A largely nonpolar protein surface with polar groups scattered around it poses a double problem: a binder must cover the hydrocarbon closely without leaving hydrogen-bonding groups buried and unpaired. The site here, on a VOC domain-containing protein from Actinomycetes, is such a surface.

Target sequence: MHRPIFVNLPVADVDRSRTFFTELGYTFNESFCNDTTLVVVLGDNLFAMLIQREVFDSFHPAQTADATKVKECVICLGVDSRDAVDALVERAIAAGGTAGDCEDEESMYGRSYNDPDGHSWQIFWFDTAADASDDISSRDPAAPAAP

Starting minibinder, 94 residues: HHGFEEELEEALAEGGEVDPEIVKEAREIMEELIKLFNEAMKARKAGDKKEIRRLKERHRKAVEAFEKIEKKASKPLAELVQFFIDFVANVLFQ

The two are predicted to dock like this:
């Protein structure tokens, strides 16, 4: 079992990233923030380390991808409700991000956005009670009681 | 520096009683690790490979210092210091 996870991402402007993720409602681990680094707390032991691109380039001899032009990964984060998906993504768009795809299926709701550096974030909620939300008179005796 | 002392206070409150000297040593290790992190990011920006090697050695010494106290610390305190070690390793060993 691995703990923690650090997702290291290149950014052009740490201050711009701080403004953006603050507007989304995130907090930061300030012990490890400085002029080249922003540490976004995604959850318990879950972090995104946003690193000035020139510093990020020093970590490897390979070319750093430009996420505004190519897609390398999508970071998927679960939330507690459909409304929480909408609230976070709408804050991201209002903060200057761009809208991505939406998936609205019976048991899962998800929306994505791109941050100012082009990194893709998918915010999702699994409705584990979706089958149980049917009223009634369902002929399925295993169905939980209707709310 | 407000974030790290609050985390330390929370770990001490959550865990059992710990020898004050072990708490002092844990605090010193975490202070060194924050300094290492900031120096590492500056060295990366400057392309200073010699400094990165020197900081890796200081990180190794911090890990050795932690290993000497790990079994005498409460589980929450040891986990906090390990977290700081991992954070700094993230930028030193890439």
């Amino acid at each position: 079992m691995h703990r923690p996870i650090f997702v290291n991402l290149p950014v052009a402007d740490v201050d711009r990233s701080r403004t953006f993720f603050t507007e989304l409602g995130y907090t930061f681990n300030e012990s490890f923030c400085n002029d080249t680094t922003l540490v976004v707390v995604l959850g318990d032991n879950l972090f995104a380390m946003l690193i000035q691109r020139e510093v990020f380039d020093s970590f490897h001899p390979a070319q750093t991808a430009d996420a505004t032009k190519v897609k390398e990964c999508v970071i998927c984060l679960g939330v507690d409700s459909r409304d929480a998906v909408d609230a976070l993504v709408e804050r991201a768009i209002a903060a200057g991000g761009t809208a991505g795809d939406c998936e609205d299926e019976e048991s899962m709701y998800g929306r994505s956005y791109n941050d100012p550096d082009g990194h893709s974030w998918q915010i999702f909620w699994f409705d584990t009670a979706a089958d149980a939300s049917d009223d009634i008179s369902s002929r399925d005796p295993a169905a939980p009681a209707a709310p | 520096h407000h974030g790290f002392e609050e985390e330390l206070e929370e770990a001490l409150a959550e865990g059992g009683e710990v020898d004050p000297e072990i708490v002092k040593e844990a605090r010193e290790i975490m202070e060194e690790l924050i300094k290492l992190f900031n120096e590492a990011m500056k060295a990366r920006k400057a392309g200073d490979k010699k400094e990165i090697r020197r900081l890796k050695e200081r990180h190794r010494k911090a890990v050795e210092a932690f290993e000497k106290i790990e079994k005498k610390a409460s589980k929450p305190l040891a986990e906090l210091v390990q977290f700081f070690i991992d954070f700094v390793a993230n930028v030193l060993f890439q």

None of these binders has been made or assayed, so all structures and effects on binding are predictions.

The binder meets the target mainly through helices 2 and 4. They face target strand residues Phe6, Val39, Phe47 and Met49, a loop bearing Ser31, Phe32 and Asn34, and a helix bearing Val55 and Phe59. Every mutation is in the binder and is compared with the working design, the best one so far.

## Design 1: Arg44 to Asn

Changing Arg44 to Asn in helix 2 is predicted to be harmless, but brings no gain. Both side chains lie against target Phe59, and Asn adds a backbone hydrogen bond with target Ser58. A new hydrogen bond need not pay, since its partners must give up water to form it. Arg44 stays.

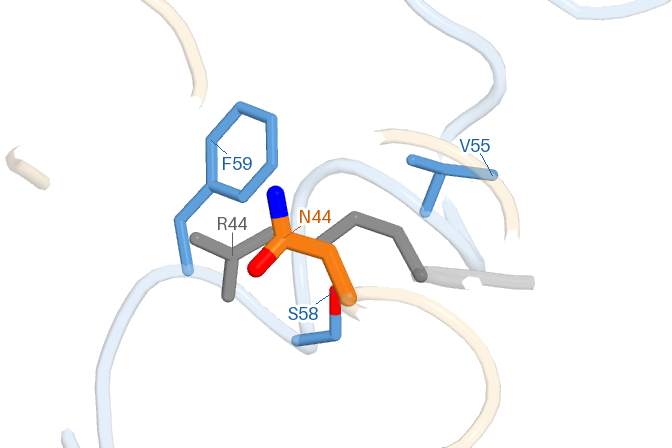
Arg44 to Asn, with the old side chain in gray, the new one in orange, and target Val55, Ser58 and Phe59 in blue. Dashes in these pictures mark polar contacts in a single prediction; only those that persist from model to model count as bonds in the text.

## Design 2: Gly3 to Thr

With Gly3 to Thr, the modelled interaction gets stronger. This loop position only grazes the target, at Ser31 before and at Glu30 and Ser31 afterward. Its binder neighbor His2, however, gains a hydrogen bond to target Thr27 and a main-chain pairing with target Glu30. Thr is less flexible than Gly and may steady the segment for these bonds. It joins the working design.

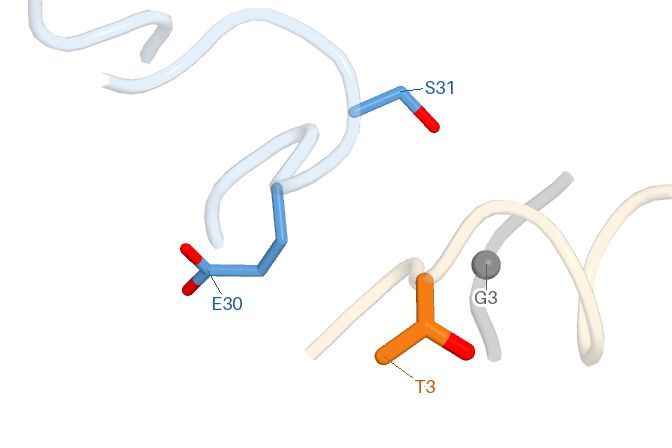
Gly3 to Thr, beside target Glu30 and Ser31.

## Design 3: Phe84 to Leu

Phe84 to Leu, in helix 4, is strongly disfavored by the calculation. The ring rests against target Ser31 and Phe32, whereas Leu reaches only Phe32, and binder His2 loses its bond to target Thr27. A broad, flat side chain seems to fit this loop better than a branched one. Phe84 is kept.

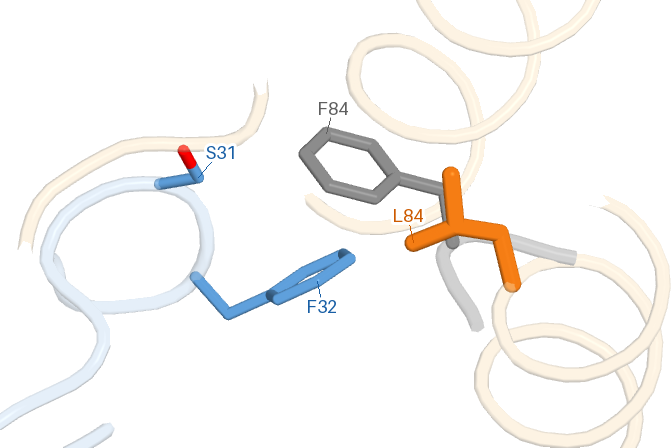
Phe84 to Leu, with target Ser31 and Phe32.

## Design 4: Asn38 to Gln

The design carrying Asn38 to Gln is expected to be a weaker binder. From helix 2, Asn hydrogen-bonds to target Asn34. Gln keeps that bond, leans against the same residue and adds a bond to the backbone of target Ser31, so the contacts do not explain the loss. Asn38 remains.

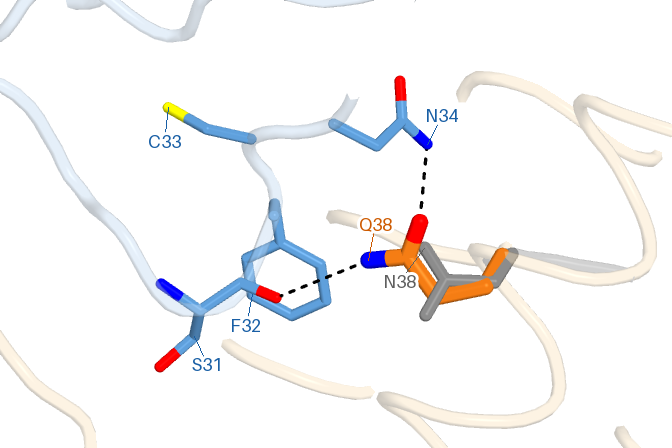
Asn38 to Gln, along target residues Ser31 through Asn34.

## Design 5: Leu33 to Phe

Leu33 to Phe leaves the modelled interaction about the same. Either residue at this helix 2 position only brushes target Phe32, so the extra bulk probably has little to cover. The mutation is not carried forward.

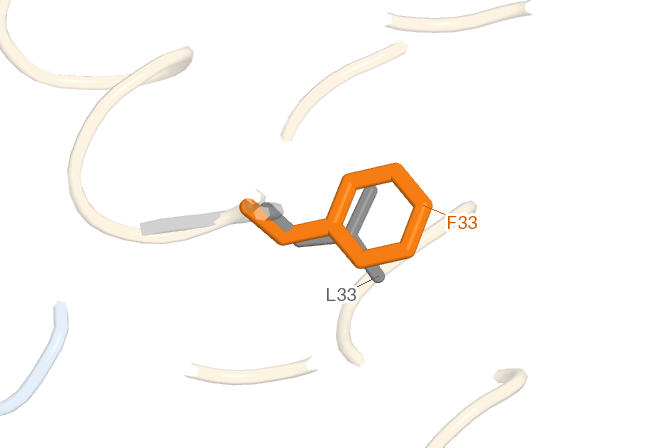
Leu33 to Phe, with no target residue near enough to draw.

## Design 6: Phe37 to Ile

Mutating Phe37 to Ile is predicted to be very harmful. The ring extends from helix 2 to target Phe32, Thr37 and Met49, linking loop and strands. With Ile the binder cannot be placed reliably, so its new contacts are unknown, though a shorter side chain plausibly fails to span these residues. Phe37 stays.

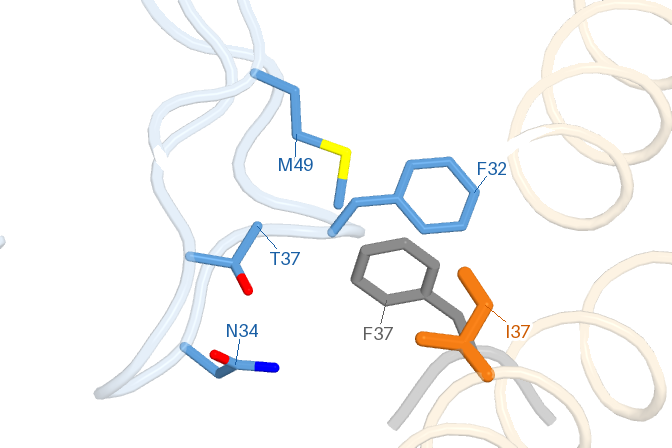
Phe37 to Ile, with target Phe32, Asn34, Thr37 and Met49.

## Design 7: Val91 to Leu

The calculation disfavors Val91 to Leu in helix 4. Both residues touch target Phe59, which leaves no clear cause in the contacts; perhaps the longer Leu fits the space less comfortably. Val91 is retained.

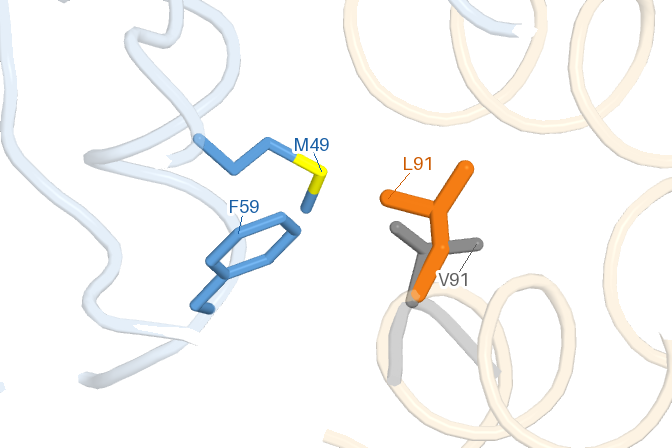
Val91 to Leu, near target Met49 and Phe59.

## Design 8: Asn38 to Tyr

On changing Asn38 to Tyr, the modelled interaction gets weaker. The ring lies against target Asn34, but the hydrogen bond to it disappears. Since Gln keeps that bond and also does worse, size may matter here as well as bonding. Tyr is set aside.

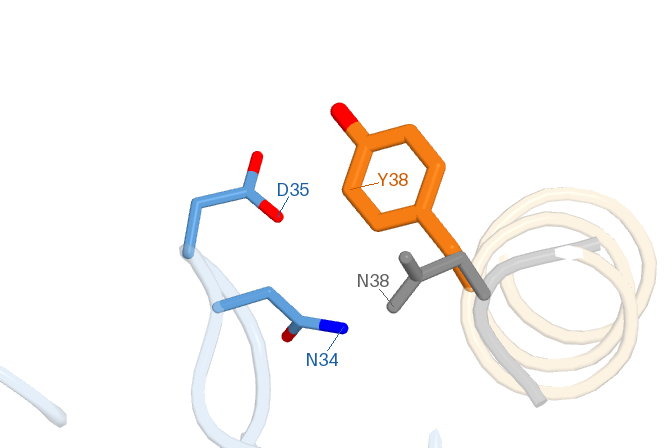
Asn38 to Tyr, beside target Asn34 and Asp35.

## Design 9: Phe84 to Asn

Phe84 to Asn is predicted to be harmful. Like Leu, Asn holds on to target Phe32 and loses Ser31, which again suggests that the ring is needed to cover both. The contacts do not say why polar Asn costs less than nonpolar Leu. The working design keeps Phe84.

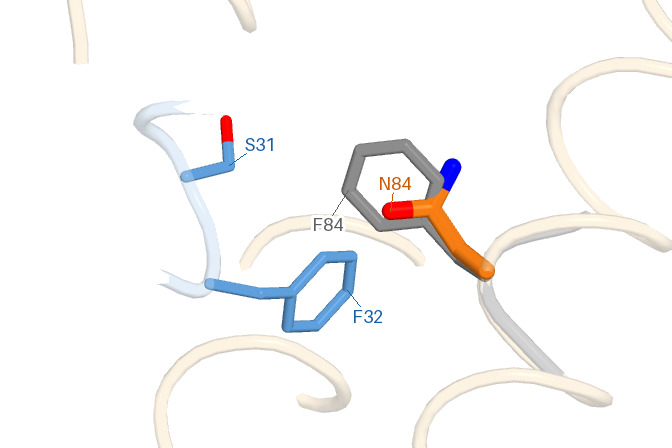
Phe84 to Asn, with target Ser31 and Phe32.

## Design 10: Asn38 to Glu

A weaker binder is expected from Asn38 to Glu. The hydrogen bond to target Asn34 gives way to a glancing contact. Gln, Tyr and Glu all reach farther than Asn, so a short, neutral amide appears to suit the spacing. Asn38 stays.

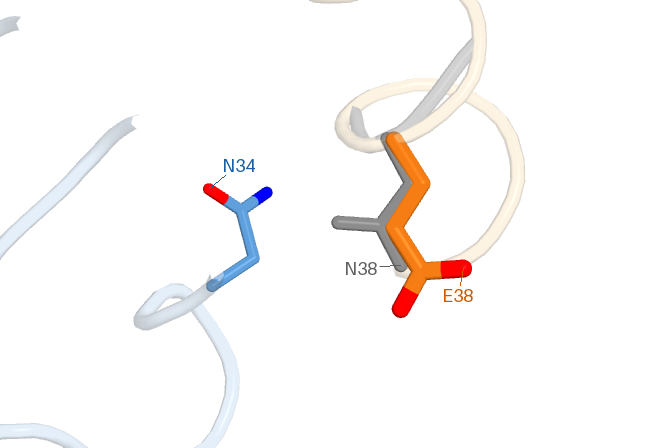
Asn38 to Glu, next to target Asn34.

## Design 11: Phe37 to Val

With Phe37 to Val, the modelled interaction gets much weaker. Val still meets target Phe32 but falls short of Thr37 and Met49. Binder Met41 picks up target Thr37, while two contacts with the target helix vanish: binder Arg44 with Ser58, and binder Val91 with Phe59. The ring may therefore help seat the whole binder, and it is kept.

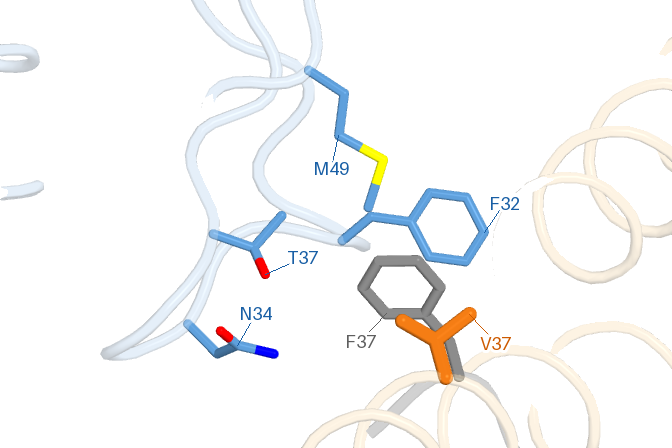
Phe37 to Val, with target Phe32, Asn34, Thr37 and Met49.

## Design 12: Phe87 to Met

Phe87 to Met, in helix 4, is favored by the calculation. Both side chains sit among target Phe6, Phe32 and Val39, and Met trades target Phe47 for Met49. A flexible thioether chain may follow this uneven nonpolar surface more easily than a rigid ring. Met87 enters the working design.

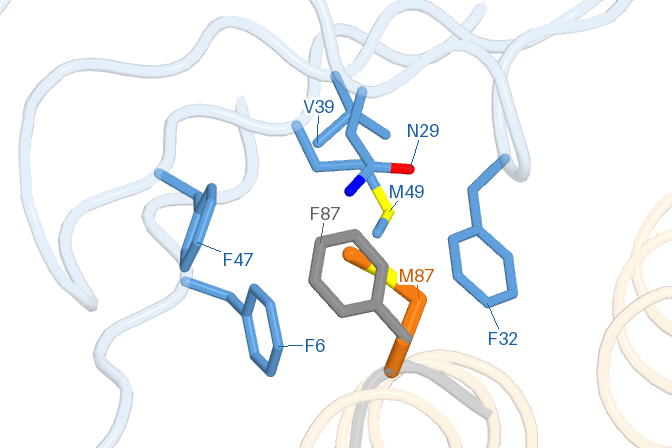
Phe87 to Met, among target Phe6, Phe32, Val39, Phe47 and Met49.

## Design 13: Ile34 to Val

Shortening Ile34 to Val in helix 2 is predicted to be harmless. Ile contacts target Ser31 and Phe32, while Val, one carbon smaller, retains only Phe32. That apparently suffices, but with nothing gained, Ile34 remains.

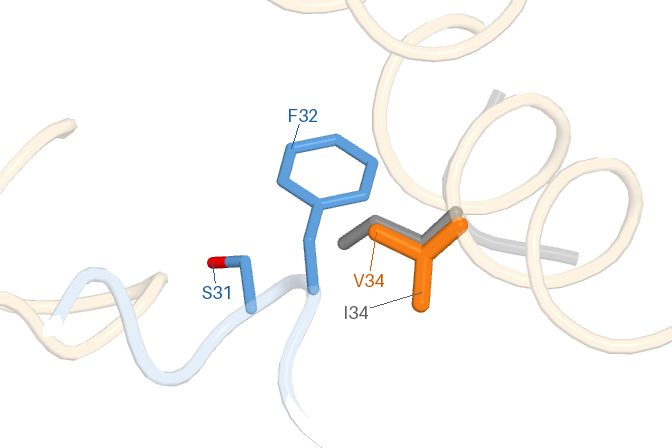
Ile34 to Val, beside target Ser31 and Phe32.

## Design 14: Ile34 to Ser

The Ile34 to Ser design is expected to be a weaker binder. Ser loses target Phe32 and scarcely reaches Ser31. Elsewhere, binder Phe83 comes against target Phe32, and binder Lys45 loses a hydrogen bond to target Gln52. Read alongside Val, this suggests that position 34 should give the target's Phe32 a nonpolar partner. Ser is not adopted.

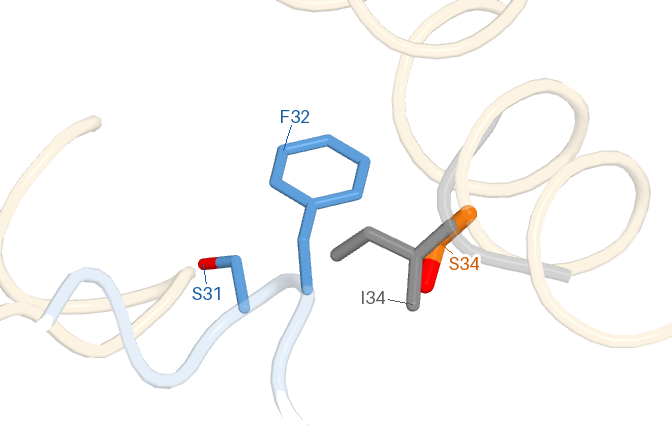
Ile34 to Ser, beside target Ser31 and Phe32.

## Design 15: Phe83 to Leu

Phe83 to Leu, in helix 4, is predicted to be helpful. Phe touches target Phe6 and Phe47, whereas Leu touches Pro4 and Phe47. Binder Glu79 gains a salt bridge with target Arg3, and binder Met87 shifts from target Met49 to Phe47. The smaller side chain may let the helix settle into a better position. Leu83 is carried forward.

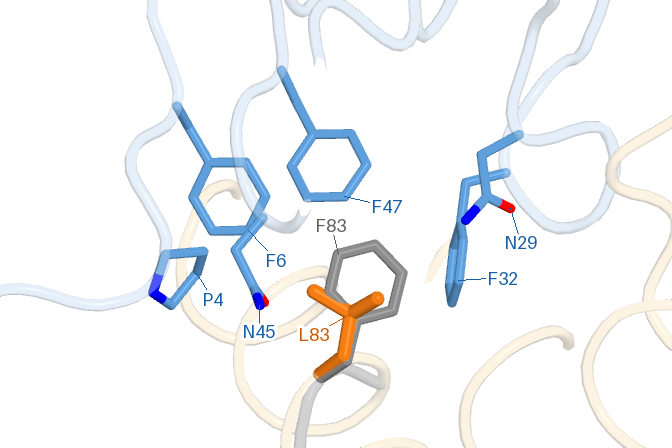
Phe83 to Leu, with target residues including Pro4, Phe6 and Phe47.

## Design 16: Asn90 to Tyr

The calculation heavily disfavors Asn90 to Tyr in helix 4. Asn rests on target Phe6 and hydrogen-bonds to target Asn8. Tyr keeps the bond but leaves Phe6 to lie against target Asn8, Met49 and Phe59. Although binder Leu83 gains target Phe6, binder Ile34, Met87 and Val91 lose target Phe32, Phe47 and Phe59, respectively. The large ring seems to make its contacts at the expense of others. Asn90 stays.

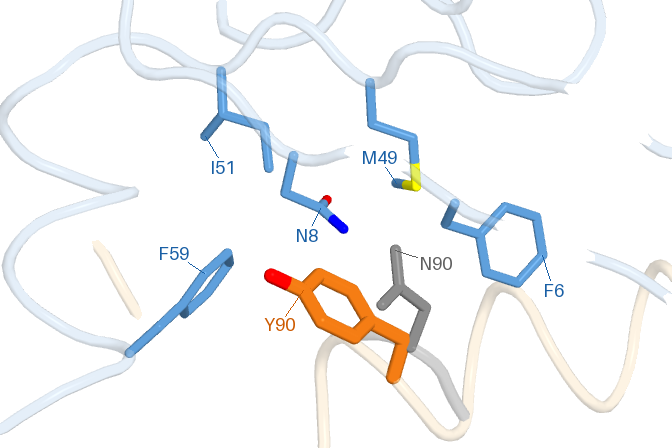
Asn90 to Tyr, among target Phe6, Asn8, Met49, Ile51 and Phe59.

## Design 17: Phe4 to Ile

After Phe4 to Ile in helix 1, the modelled interaction gets weaker. A backbone hydrogen bond with target Ser31 fades to a slight touch. Binder Glu7 bonds to that serine instead, but binder His2 loses its bonds to target Thr27 and Glu30 and its contact with target Phe28. Ile branches close to the main chain and may displace this end of the binder. Phe4 is kept.

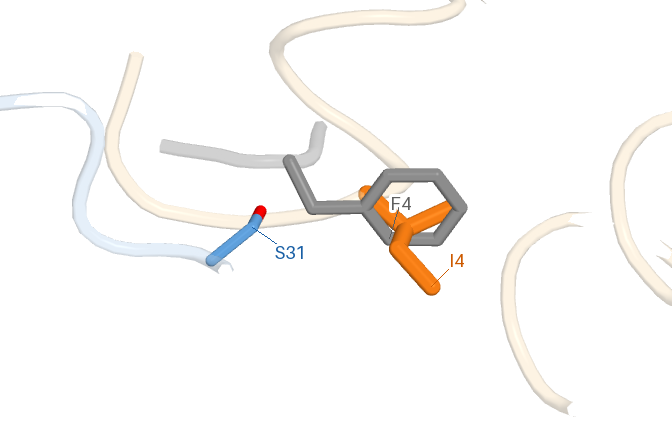
Phe4 to Ile, near target Ser31.

## What the target asks of a binder

The best design overall combines Gly3 to Thr, Phe87 to Met and Phe83 to Leu, and is expected to be a much stronger binder than the starting design.

Its sequence: HHTFEEELEEALAEGGEVDPEIVKEAREIMEELIKLFNEAMKARKAGDKKEIRRLKERHRKAVEAFEKIEKKASKPLAELVQLFIDMVANVLFQ

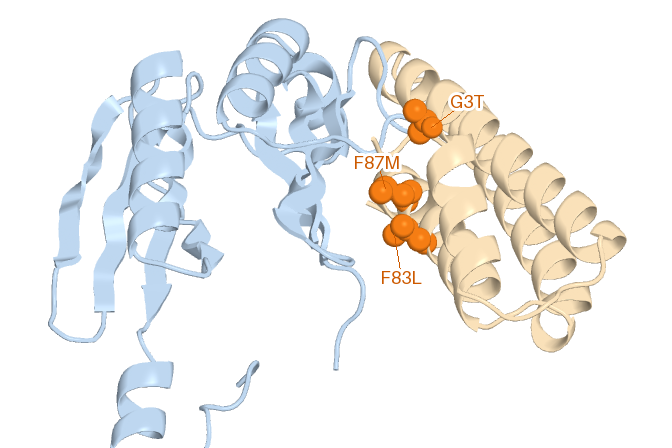
The final complex, with the target in pale blue, the binder in pale orange, and binder Thr3, Leu83 and Met87 as orange spheres.

The predictions favor a nonpolar center whose side chains are matched by shape. Toward the target's Phe32 loop, they prefer Phe rings at binder positions 37 and 84, with Ile or Val at 34. Over the target's strands they prefer flexible Met at 87 and Leu at 83 to Phe, and beside target Phe59, compact Val at 91.

Around that center, they favor short amides, with binder Asn38 bonding to target Asn34 and binder Asn90 to target Asn8. Binder Thr3 and Phe4 appear to hold His2 against the target loop, and binder Glu79 pairs with target Arg3. Positions 33 and 44 tolerate the one alternative tried at each.

The changes to avoid, by these calculations, are removing the ring at 4, 37 or 84, making 34 small and polar, and enlarging 38, 90 or 91. A residue that gains contacts can still weaken the modelled interaction, so each mutation is best judged across the whole interface.